The target was a hydrogenase maturation protease from Methanomicrobiales; the sequence used may be a single domain of it.

Target sequence: MKMLLGIGNTLRRDDGAGNYIAHRMKETDWTAVDCGTVPENFTSVVRRNHPALLVFVDASRMGLSPGEFRRVGKEEIEDVSIGTHSLPLSHLIDFLADAAEEILFIGIEPEIVADGEGLSESVVEGAERLIEMLKKERVFDIEQLSLTRR

Starting minibinder: NDDDEDEEIVEKLQKKAKKLIEKELKLFPEVDEEILKSLLKMGLNAILDFIEELLEDGDEDAEKKVEKKIKDFVDIIGKILEKAVKKQKKKKQ

A model of the two together, with the target as the first chain:
Amino acid sequence: MKMLLGIGNTLRRDDGAGNYIAHRMKETDWTAVDCGTVPENFTSVVRRNHPALLVFVDASRMGLSPGEFRRVGKEEIEDVSIGTHSLPLSHLIDFLADAAEEILFIGIEPEIVADGEGLSESVVEGAERLIEMLKKERVFDIEQLSLTRR
Amino acid sequence: NDDDEDEEIVEKLQKKAKKLIEKELKLFPEVDEEILKSLLKMGLNAILDFIEELLEDGDEDAEKKVEKKIKDFVDIIGKILEKAVKKQKKKKQ
Repeated sequence: MKMLLGIGNTLRRDDGAGNYIAHRMKETDWTAVDCGTVPENFTSVVRRNHPALLVFVDASRMGLSPGEFRRVGKEEIEDVSIGTHSLPLSHLIDFLADAAEEILFIGIEPEIVADGEGLSESVVEGAERLIEMLKKERVFDIEQLSLTRR
Repeated sequence: NDDDEDEEIVEKLQKKAKKLIEKELKLFPEVDEEILKSLLKMGLNAILDFIEELLEDGDEDAEKKVEKKIKDFVDIIGKILEKAVKKQKKKKQ
């Protein structure tokens, strides 16, 4: 079974991208959860489901055009994070290592992070492209982030 | 479904889990308190879920299996704390 945890803050414009994707993925065969800003509160849901594939999605500043998305290595997630978390996501992934067969993080580049609701047009378009790849089970076709990119 | 004996076993195992996890956290006083709090919360929630699963299945060895699971989570938490110490040292440089 496939599980997605969307991370974000819907009150901070494009920082709500993970939340948006999680809600859209609920209409699919994925088990999708909108974690808000506290994914660490949802570890029990992951353990009960014991997914073959667990995907985290969060807005990430990767130096890309808005709406672009990449797979991000566990040790690089904090380098591209736009929020402050009580528990770094790399530690959360380590805690969940025995709860899922495969764990991936996908970052999506924001355009606007500011007070307000609603995603920018570029991020909505990027999110919908990512959603289509997830629905078609093409997650491993998503490009891995290279921190040497401009 | 609720049996006084089952409730006593759950409370006993939860108290044991909390004590053992807190003992491990105390070995790493230099780690950010928010990280310590998150690990405690996650560890206790994971143990509770495991207890409930075993009681639902009627497993006769539930107490022994939970005690082993507690030790497994303490080990995982310890490894996470070692990484956290390393990251905090790099951040302060």

Every structure and every binding effect described here was computed, not measured.

A46→L + K83→E vs. the current lead, which at this point was the starting design: predicted to be far weaker. The lead stayed unchanged. In it, the binder's A46, on helix 2, only grazed the target's R47 and F95. The binder's K83, on helix 3, formed a salt bridge with the target's D94, although the target's K74 placed a second positive charge nearby. The model of the variant was too uncertain to show what replaced these contacts. Glutamate would probably have turned the attraction to D94 into repulsion, but the two substitutions were made together, so the loss cannot be assigned to either.

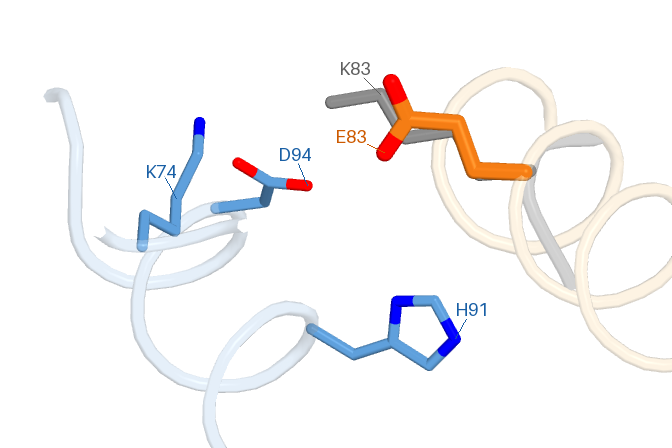
K83→E laid onto the earlier design's pose, with the old side chain gray, the new one orange and the target's K74, H91 and D94 blue. The close-ups each come from a single predicted structure, whose polar contacts are dashed; the description keeps to bonds found in a majority of the models.

Should the binder carry K41→Y, its affinity for the target was predicted to fall. The lead therefore kept K41. This helix 2 lysine hydrogen-bonded to N41, a residue on one of the target's helices. The variant's pose was not reliable enough to tell whether tyrosine kept any such bond. Tyrosine replaces a flexible, positively charged chain with a bulky aromatic ring, and that may be a poorer match for the polar surface around N41. This was the only substitution in the round, so the predicted loss belongs to it.

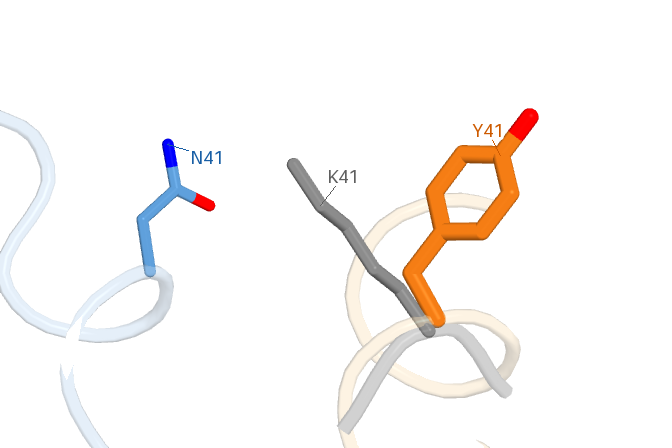
K41→Y on the binder, shown with the target's N41.

The next round evaluated M42→Y + I76→R. This binder was predicted to bind far more weakly than the current lead, and neither substitution was kept. In the lead, the binder's M42 sat in the middle of helix 2 and nestled among the target's E40, T43, L87, L92 and F95. I76, on helix 3, lay against F95 as well. No trustworthy contacts could be read for the variant. Tyrosine is bulkier than methionine and adds a polar hydroxyl, which may suit this mostly greasy pocket less well. The arginine arrived in the same round, so its share of the loss is unknown.

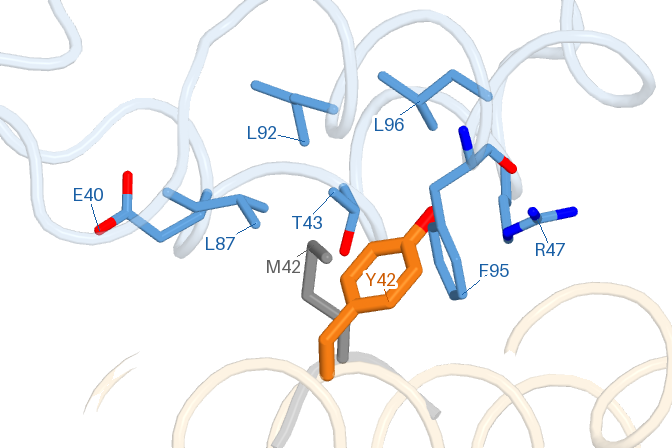
M42→Y laid onto the earlier design's pose, with the target's E40, T43, R47, L87, L92, F95 and L96.

E8→K + D49→V vs. the current lead: predicted to be stronger. Both substitutions were carried forward. Residue 8, on helix 1, had no steady contact with the target before or after. On helix 2, the binder's D49 had hydrogen-bonded to the target's S44 and paired its charge with R48. V49 gave up both interactions and rested against the same two residues instead. Elsewhere, the binder's E52 formed a salt bridge with R48, and its K69 formed one with the target's D98. These new charge pairs may have more than covered the loss of the aspartate. Position 49 is the likelier source of the gain because it touches the target, but the round did not test it alone.

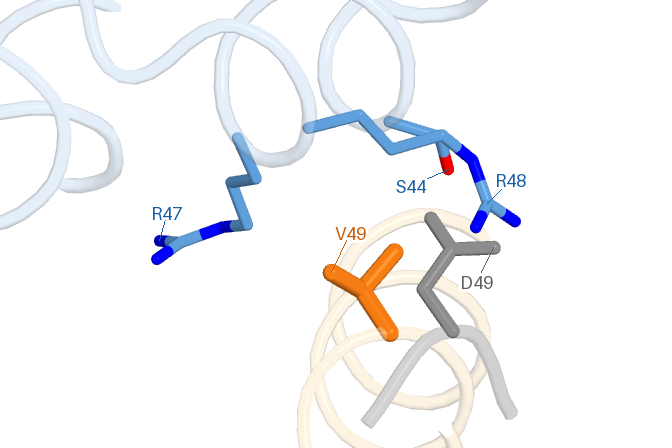
D49→V on the binder, beside the target's S44, R47 and R48.

Should the binder carry S38→I, its affinity for the target was predicted to rise sharply. I38 joined the lead. The serine, on helix 2, had touched only L87, in a loop of the target. Isoleucine reached L87, its loop neighbour S86, and E40 on a nearby target helix. A larger, greasy side chain probably covers this patch better than a small polar one. With no other substitution in the round, the predicted gain can be credited to this one.

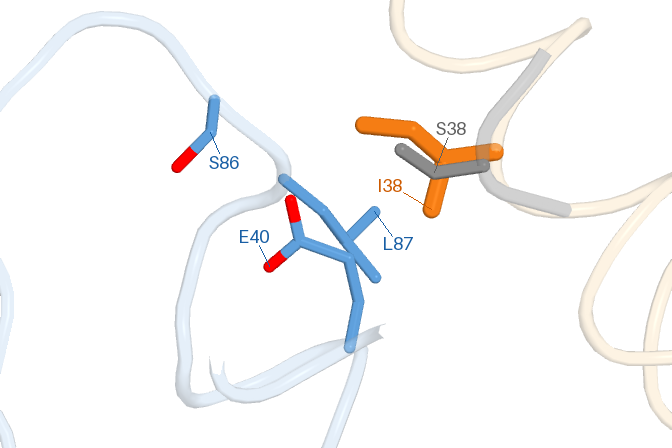
S38→I on the binder, with the target's E40, S86 and L87.

The next round evaluated M42→R + G43→L. This binder was predicted to bind far more weakly than the current lead, which was left as it was. M42 still filled the pocket lined by the target's E40, T43, L87, L92 and F95, while G43, next to it on helix 2, made only light contact with F95. The variant's placement was too doubtful for its new contacts to be described. Arginine would bring a positive charge into a largely greasy pocket, a plausible cost. The added bulk at position 43 could also have contributed, and the round does not separate the two.

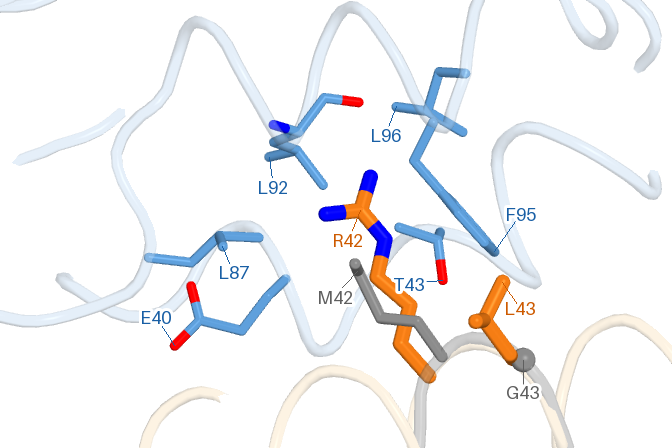
M42→R and G43→L laid onto the earlier design's pose, with the target's E40, T43, L87, L92, F95 and L96.

V49→H + F73→V vs. the current lead: predicted to be far weaker. Both were dropped. H49 still lay against the target's R48 and now met R47, but it lost S44. On helix 3, the binder's F73 had spread over R47 and F95, whereas V73 only brushed F95. The binder's K69 also came close to R47, placing two positive charges near each other. The smaller valine probably left part of the surface at R47 and F95 uncovered, though the histidine may have mattered too.

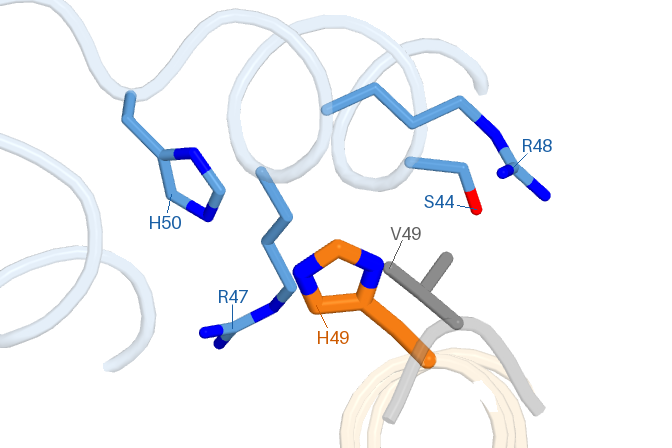
V49→H on the binder, near the target's S44, R47, R48 and H50.

Should the binder carry I38→H + G43→W + K87→Q, its affinity for the target was predicted to fall steeply. None of the three was adopted. The lead's I38 covered the target's E40, S86 and L87, and G43 lightly touched F95. K87, on helix 3, formed salt bridges with the target's E75 and E78 and a hydrogen bond to S90. The variant gave no dependable view of the replacements. Glutamine has no charge, so it could not have kept the salt bridges, which may explain part of the loss. How much came from each substitution remains open.

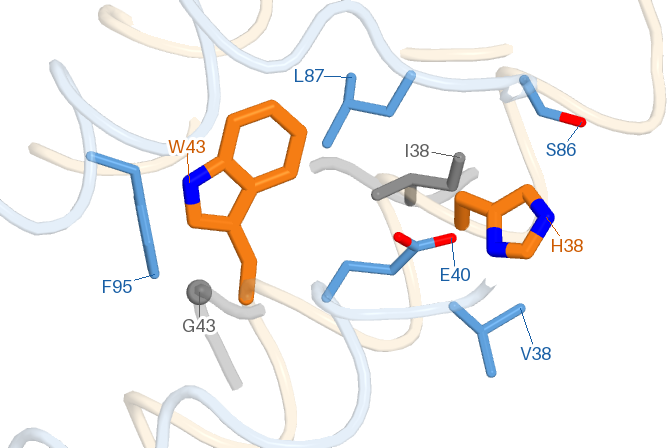
I38→H and G43→W on the binder, with the target's V38, E40, S86, L87 and F95.

The next round evaluated K83→F. This binder was predicted to bind far more weakly than the current lead, so K83 remained. The lysine had paired with the target's D94 while sitting near the like-charged K74. Phenylalanine rested on H91, a target helix residue, and the salt bridge was gone. Contact with H91 apparently did not make up for losing the opposite charge beside D94. As the only substitution, it accounts for the predicted drop.

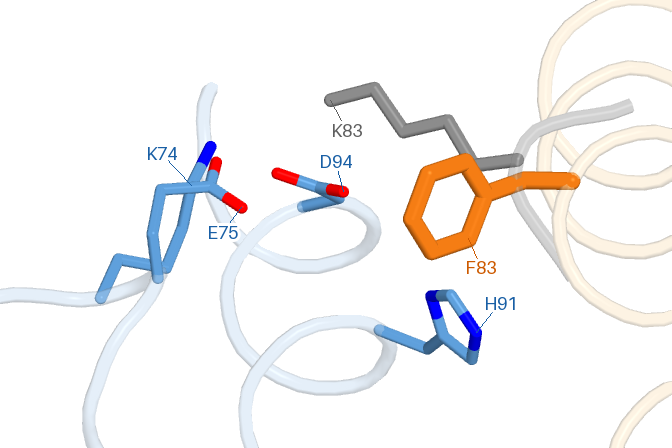
K83→F on the binder, with the target's K74, E75, H91 and D94.

I80→H vs. the current lead: predicted to be far weaker. The isoleucine was retained. From helix 3, I80 had covered the target's H91, D94 and F95. H80 stayed against H91 and D94 and even gained a hydrogen bond to D94, but it lost F95. Around it, the binder's K83 lost its salt bridge with D94 and I38 lost S86, while L39 picked up L87. The new hydrogen bond looks like poor payment for a greasy contact and a charge pair.

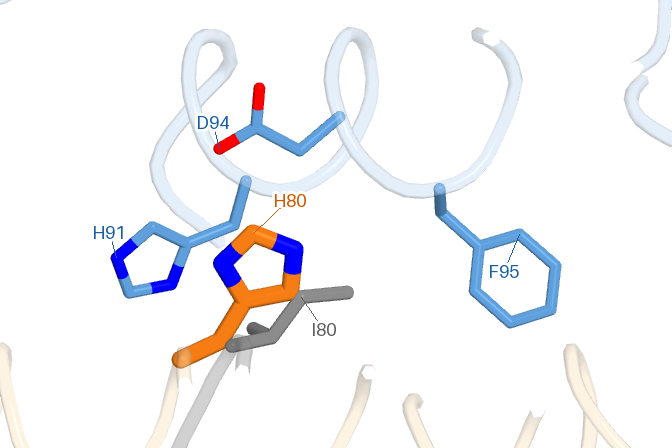
I80→H on the binder, beside the target's H91, D94 and F95.

Should the binder carry E24→V + I35→Q, its affinity for the target was predicted to fall a long way. The lead kept both original residues. Position 24, on helix 1, had no steady contact either way. I35, at the start of helix 2, had lightly touched the target's L87 and P88. Q35 settled more firmly on both, and its side chain hydrogen-bonded to the backbone of S86. The binder's L39 also gained L87, while A46 lost F95. On balance the contacts looked richer, so they do not explain the predicted loss.

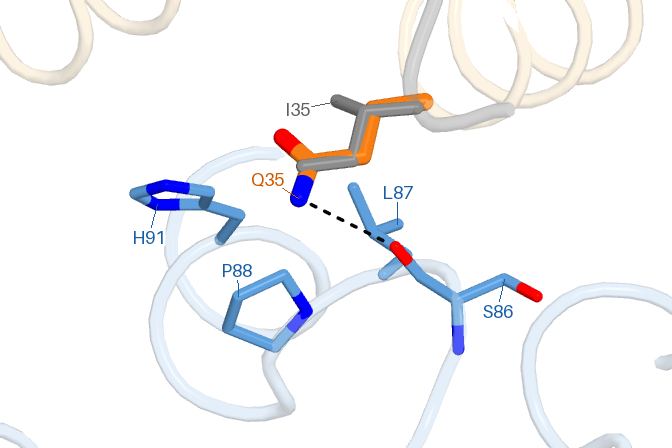
I35→Q on the binder, with the target's S86, L87, P88 and H91.

The next round evaluated I38→Y + K87→N. This binder was predicted to bind far more weakly than the current lead, and I38 and K87 both stayed. I38 was still covering E40, S86 and L87 on the target, and K87 was still paired with E75 and E78 and hydrogen-bonded to S90. The modelled variant was too unsettled for a comparison of contacts. Tyrosine is larger and more polar than isoleucine, which may not suit the patch around L87. Asparagine also removed the charge at position 87, so the blame stays shared.

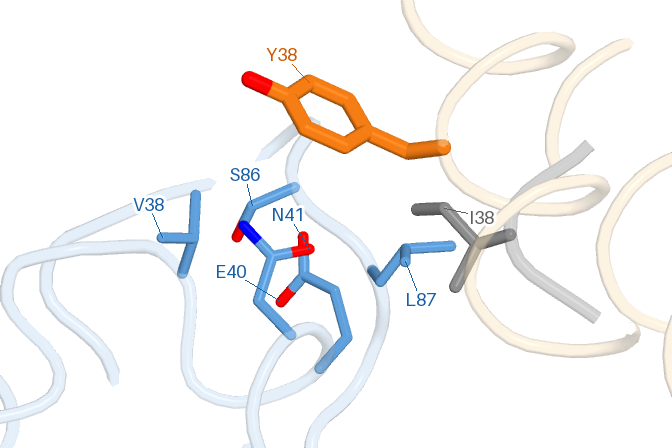
I38→Y on the binder, with the target's V38, E40, N41, S86 and L87.

K41→R + G43→S vs. the current lead: predicted to be stronger. Both were carried forward. R41 kept the hydrogen bond to the target's N41, and S43 touched F95 as lightly as glycine had. The binder's A46 lost its contact with F95. Arginine preserved the positive charge at position 41, but the listed contacts hardly changed and do not account for the gain. Nor can it be divided between the two substitutions.

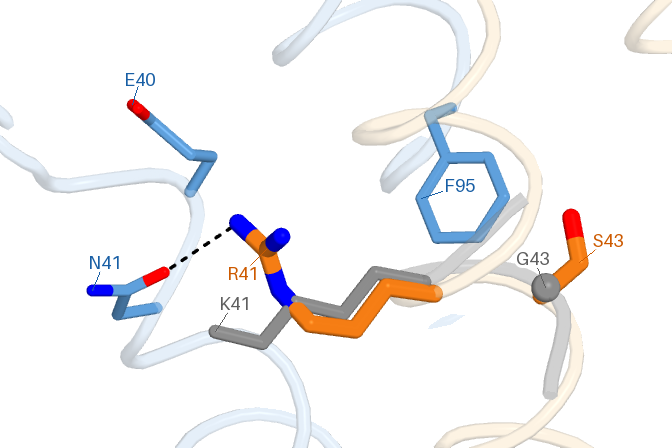
K41→R and G43→S on the binder, with the target's E40, N41 and F95.

Should the binder carry I35→N + S43→F, its affinity for the target was predicted to fall severely. The lead was not altered. I35 had been making light contact with the target's S86, L87 and P88, and S43 with F95. Neither new side chain could be placed with confidence. Asparagine is polar and may be less at home beside L87 and P88 than isoleucine. The much larger phenylalanine could have done harm as well, and the pair was not separated.

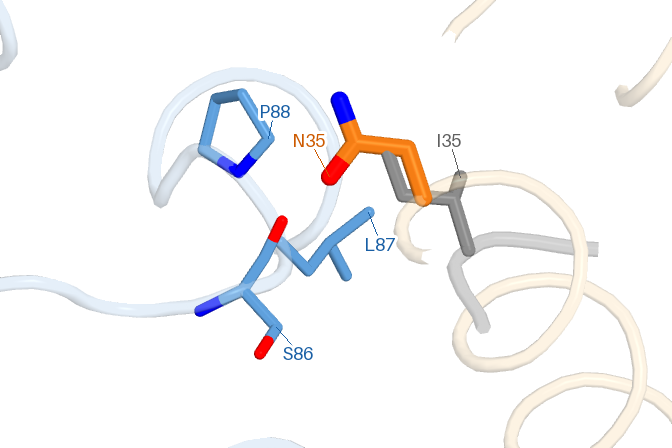
I35→N on the binder, with the target's S86, L87 and P88.

The next round evaluated M42→L + E53→S. This binder was predicted to bind more weakly than the current lead, and both substitutions were set aside. L42 held on to the target's E40, T43 and F95 but lost L87 and L92. Further along helix 2, E53 had hydrogen-bonded to H50, in a loop of the target, and S53 reached nothing steadily. L39 gained L87. The loss probably reflects these missing contacts, but their separate costs are unknown.

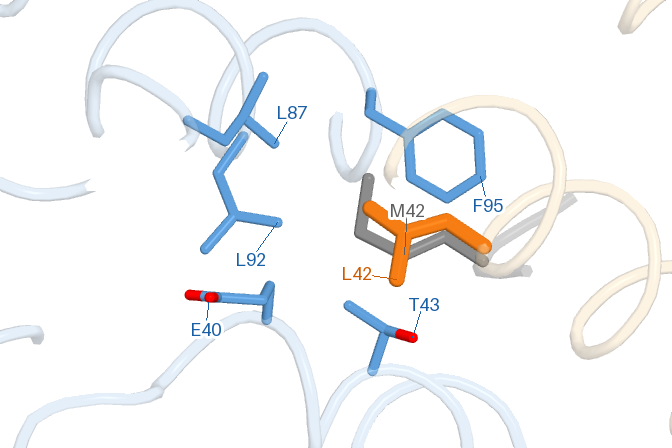
M42→L on the binder, among the target's E40, T43, L87, L92 and F95.

N45→D + I76→K + A84→I vs. the current lead: predicted to be stronger. All three were kept. D45, on helix 2, brushed the target's S44 just as asparagine had. On helix 3, K76 stayed against F95, and its side chain added a hydrogen bond to that residue's backbone and a salt bridge with D98, despite the like charge of R47 nearby. I84 rested on H91, which alanine had barely met, and V49 gained R47. The new charge pair and the larger greasy contact plausibly helped, but the round does not rank them.

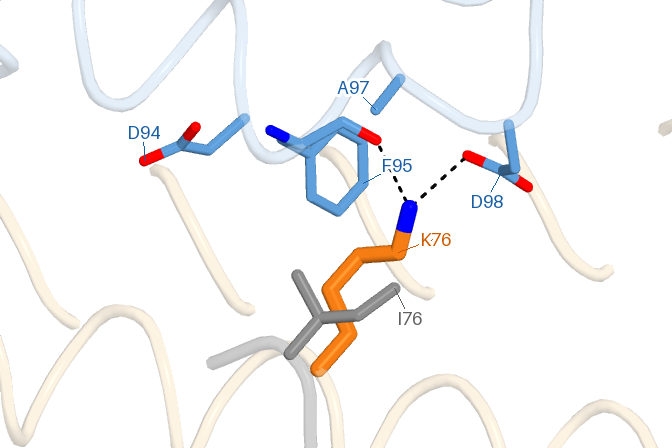
I76→K on the binder, with the target's D94, F95, A97 and D98.

That last lead was the best design overall, and it was predicted to bind far more strongly than the starting one. It carried E8→K, S38→I, K41→R, G43→S, N45→D, D49→V, I76→K and A84→I.

Final sequence: NDDDEDEKIVEKLQKKAKKLIEKELKLFPEVDEEILKILLRMSLDAILVFIEELLEDGDEDAEKKVEKKIKDFVDKIGKILEKIVKKQKKKKQ

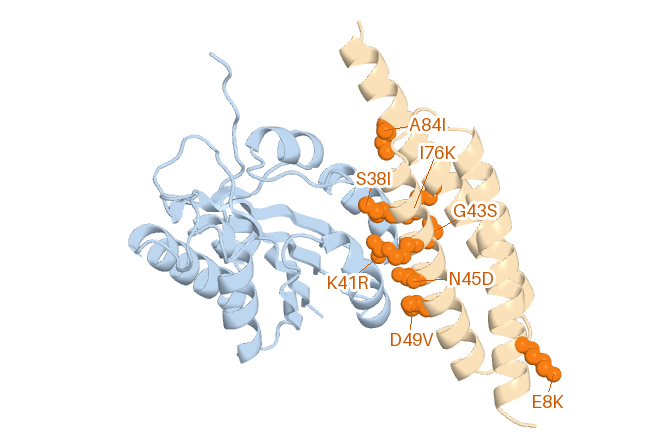
The whole final complex, with the target pale blue, the binder pale orange and the side chains that differ from the start shown as orange spheres.

What this target wants, as far as the predictions go, is a greasy core with well-placed charges around it. The clearest lessons come from substitutions tried alone. They favor isoleucine over serine at binder position 38, against the target's E40 and L87, and isoleucine over histidine at 80, against H91, D94 and F95. They also favor lysine over phenylalanine at 83, where it can pair with D94, and lysine over tyrosine at 41, beside N41. Arginine at 41 also appeared in an improved design, though alongside another substitution.

Other lessons are less certain because substitutions came together. Methionine at 42 outlasted tyrosine, arginine and leucine in the pocket formed by E40, T43, L87, L92 and F95. Phenylalanine at 73 appears worth keeping over R47 and F95. Valine at 49, lysine at 76 near D98 and isoleucine at 84 on H91 all arrived in improved designs. Position 43 accepted serine, while every design with a large side chain there was predicted to be far weaker.

The predictions advise against polar replacements at 35 and 38, and against losing the positive charge at 83. They also warn that an added hydrogen bond is no guarantee of a gain: histidine at 80 and glutamine at 35 each made one, and both designs were predicted to bind far more weakly.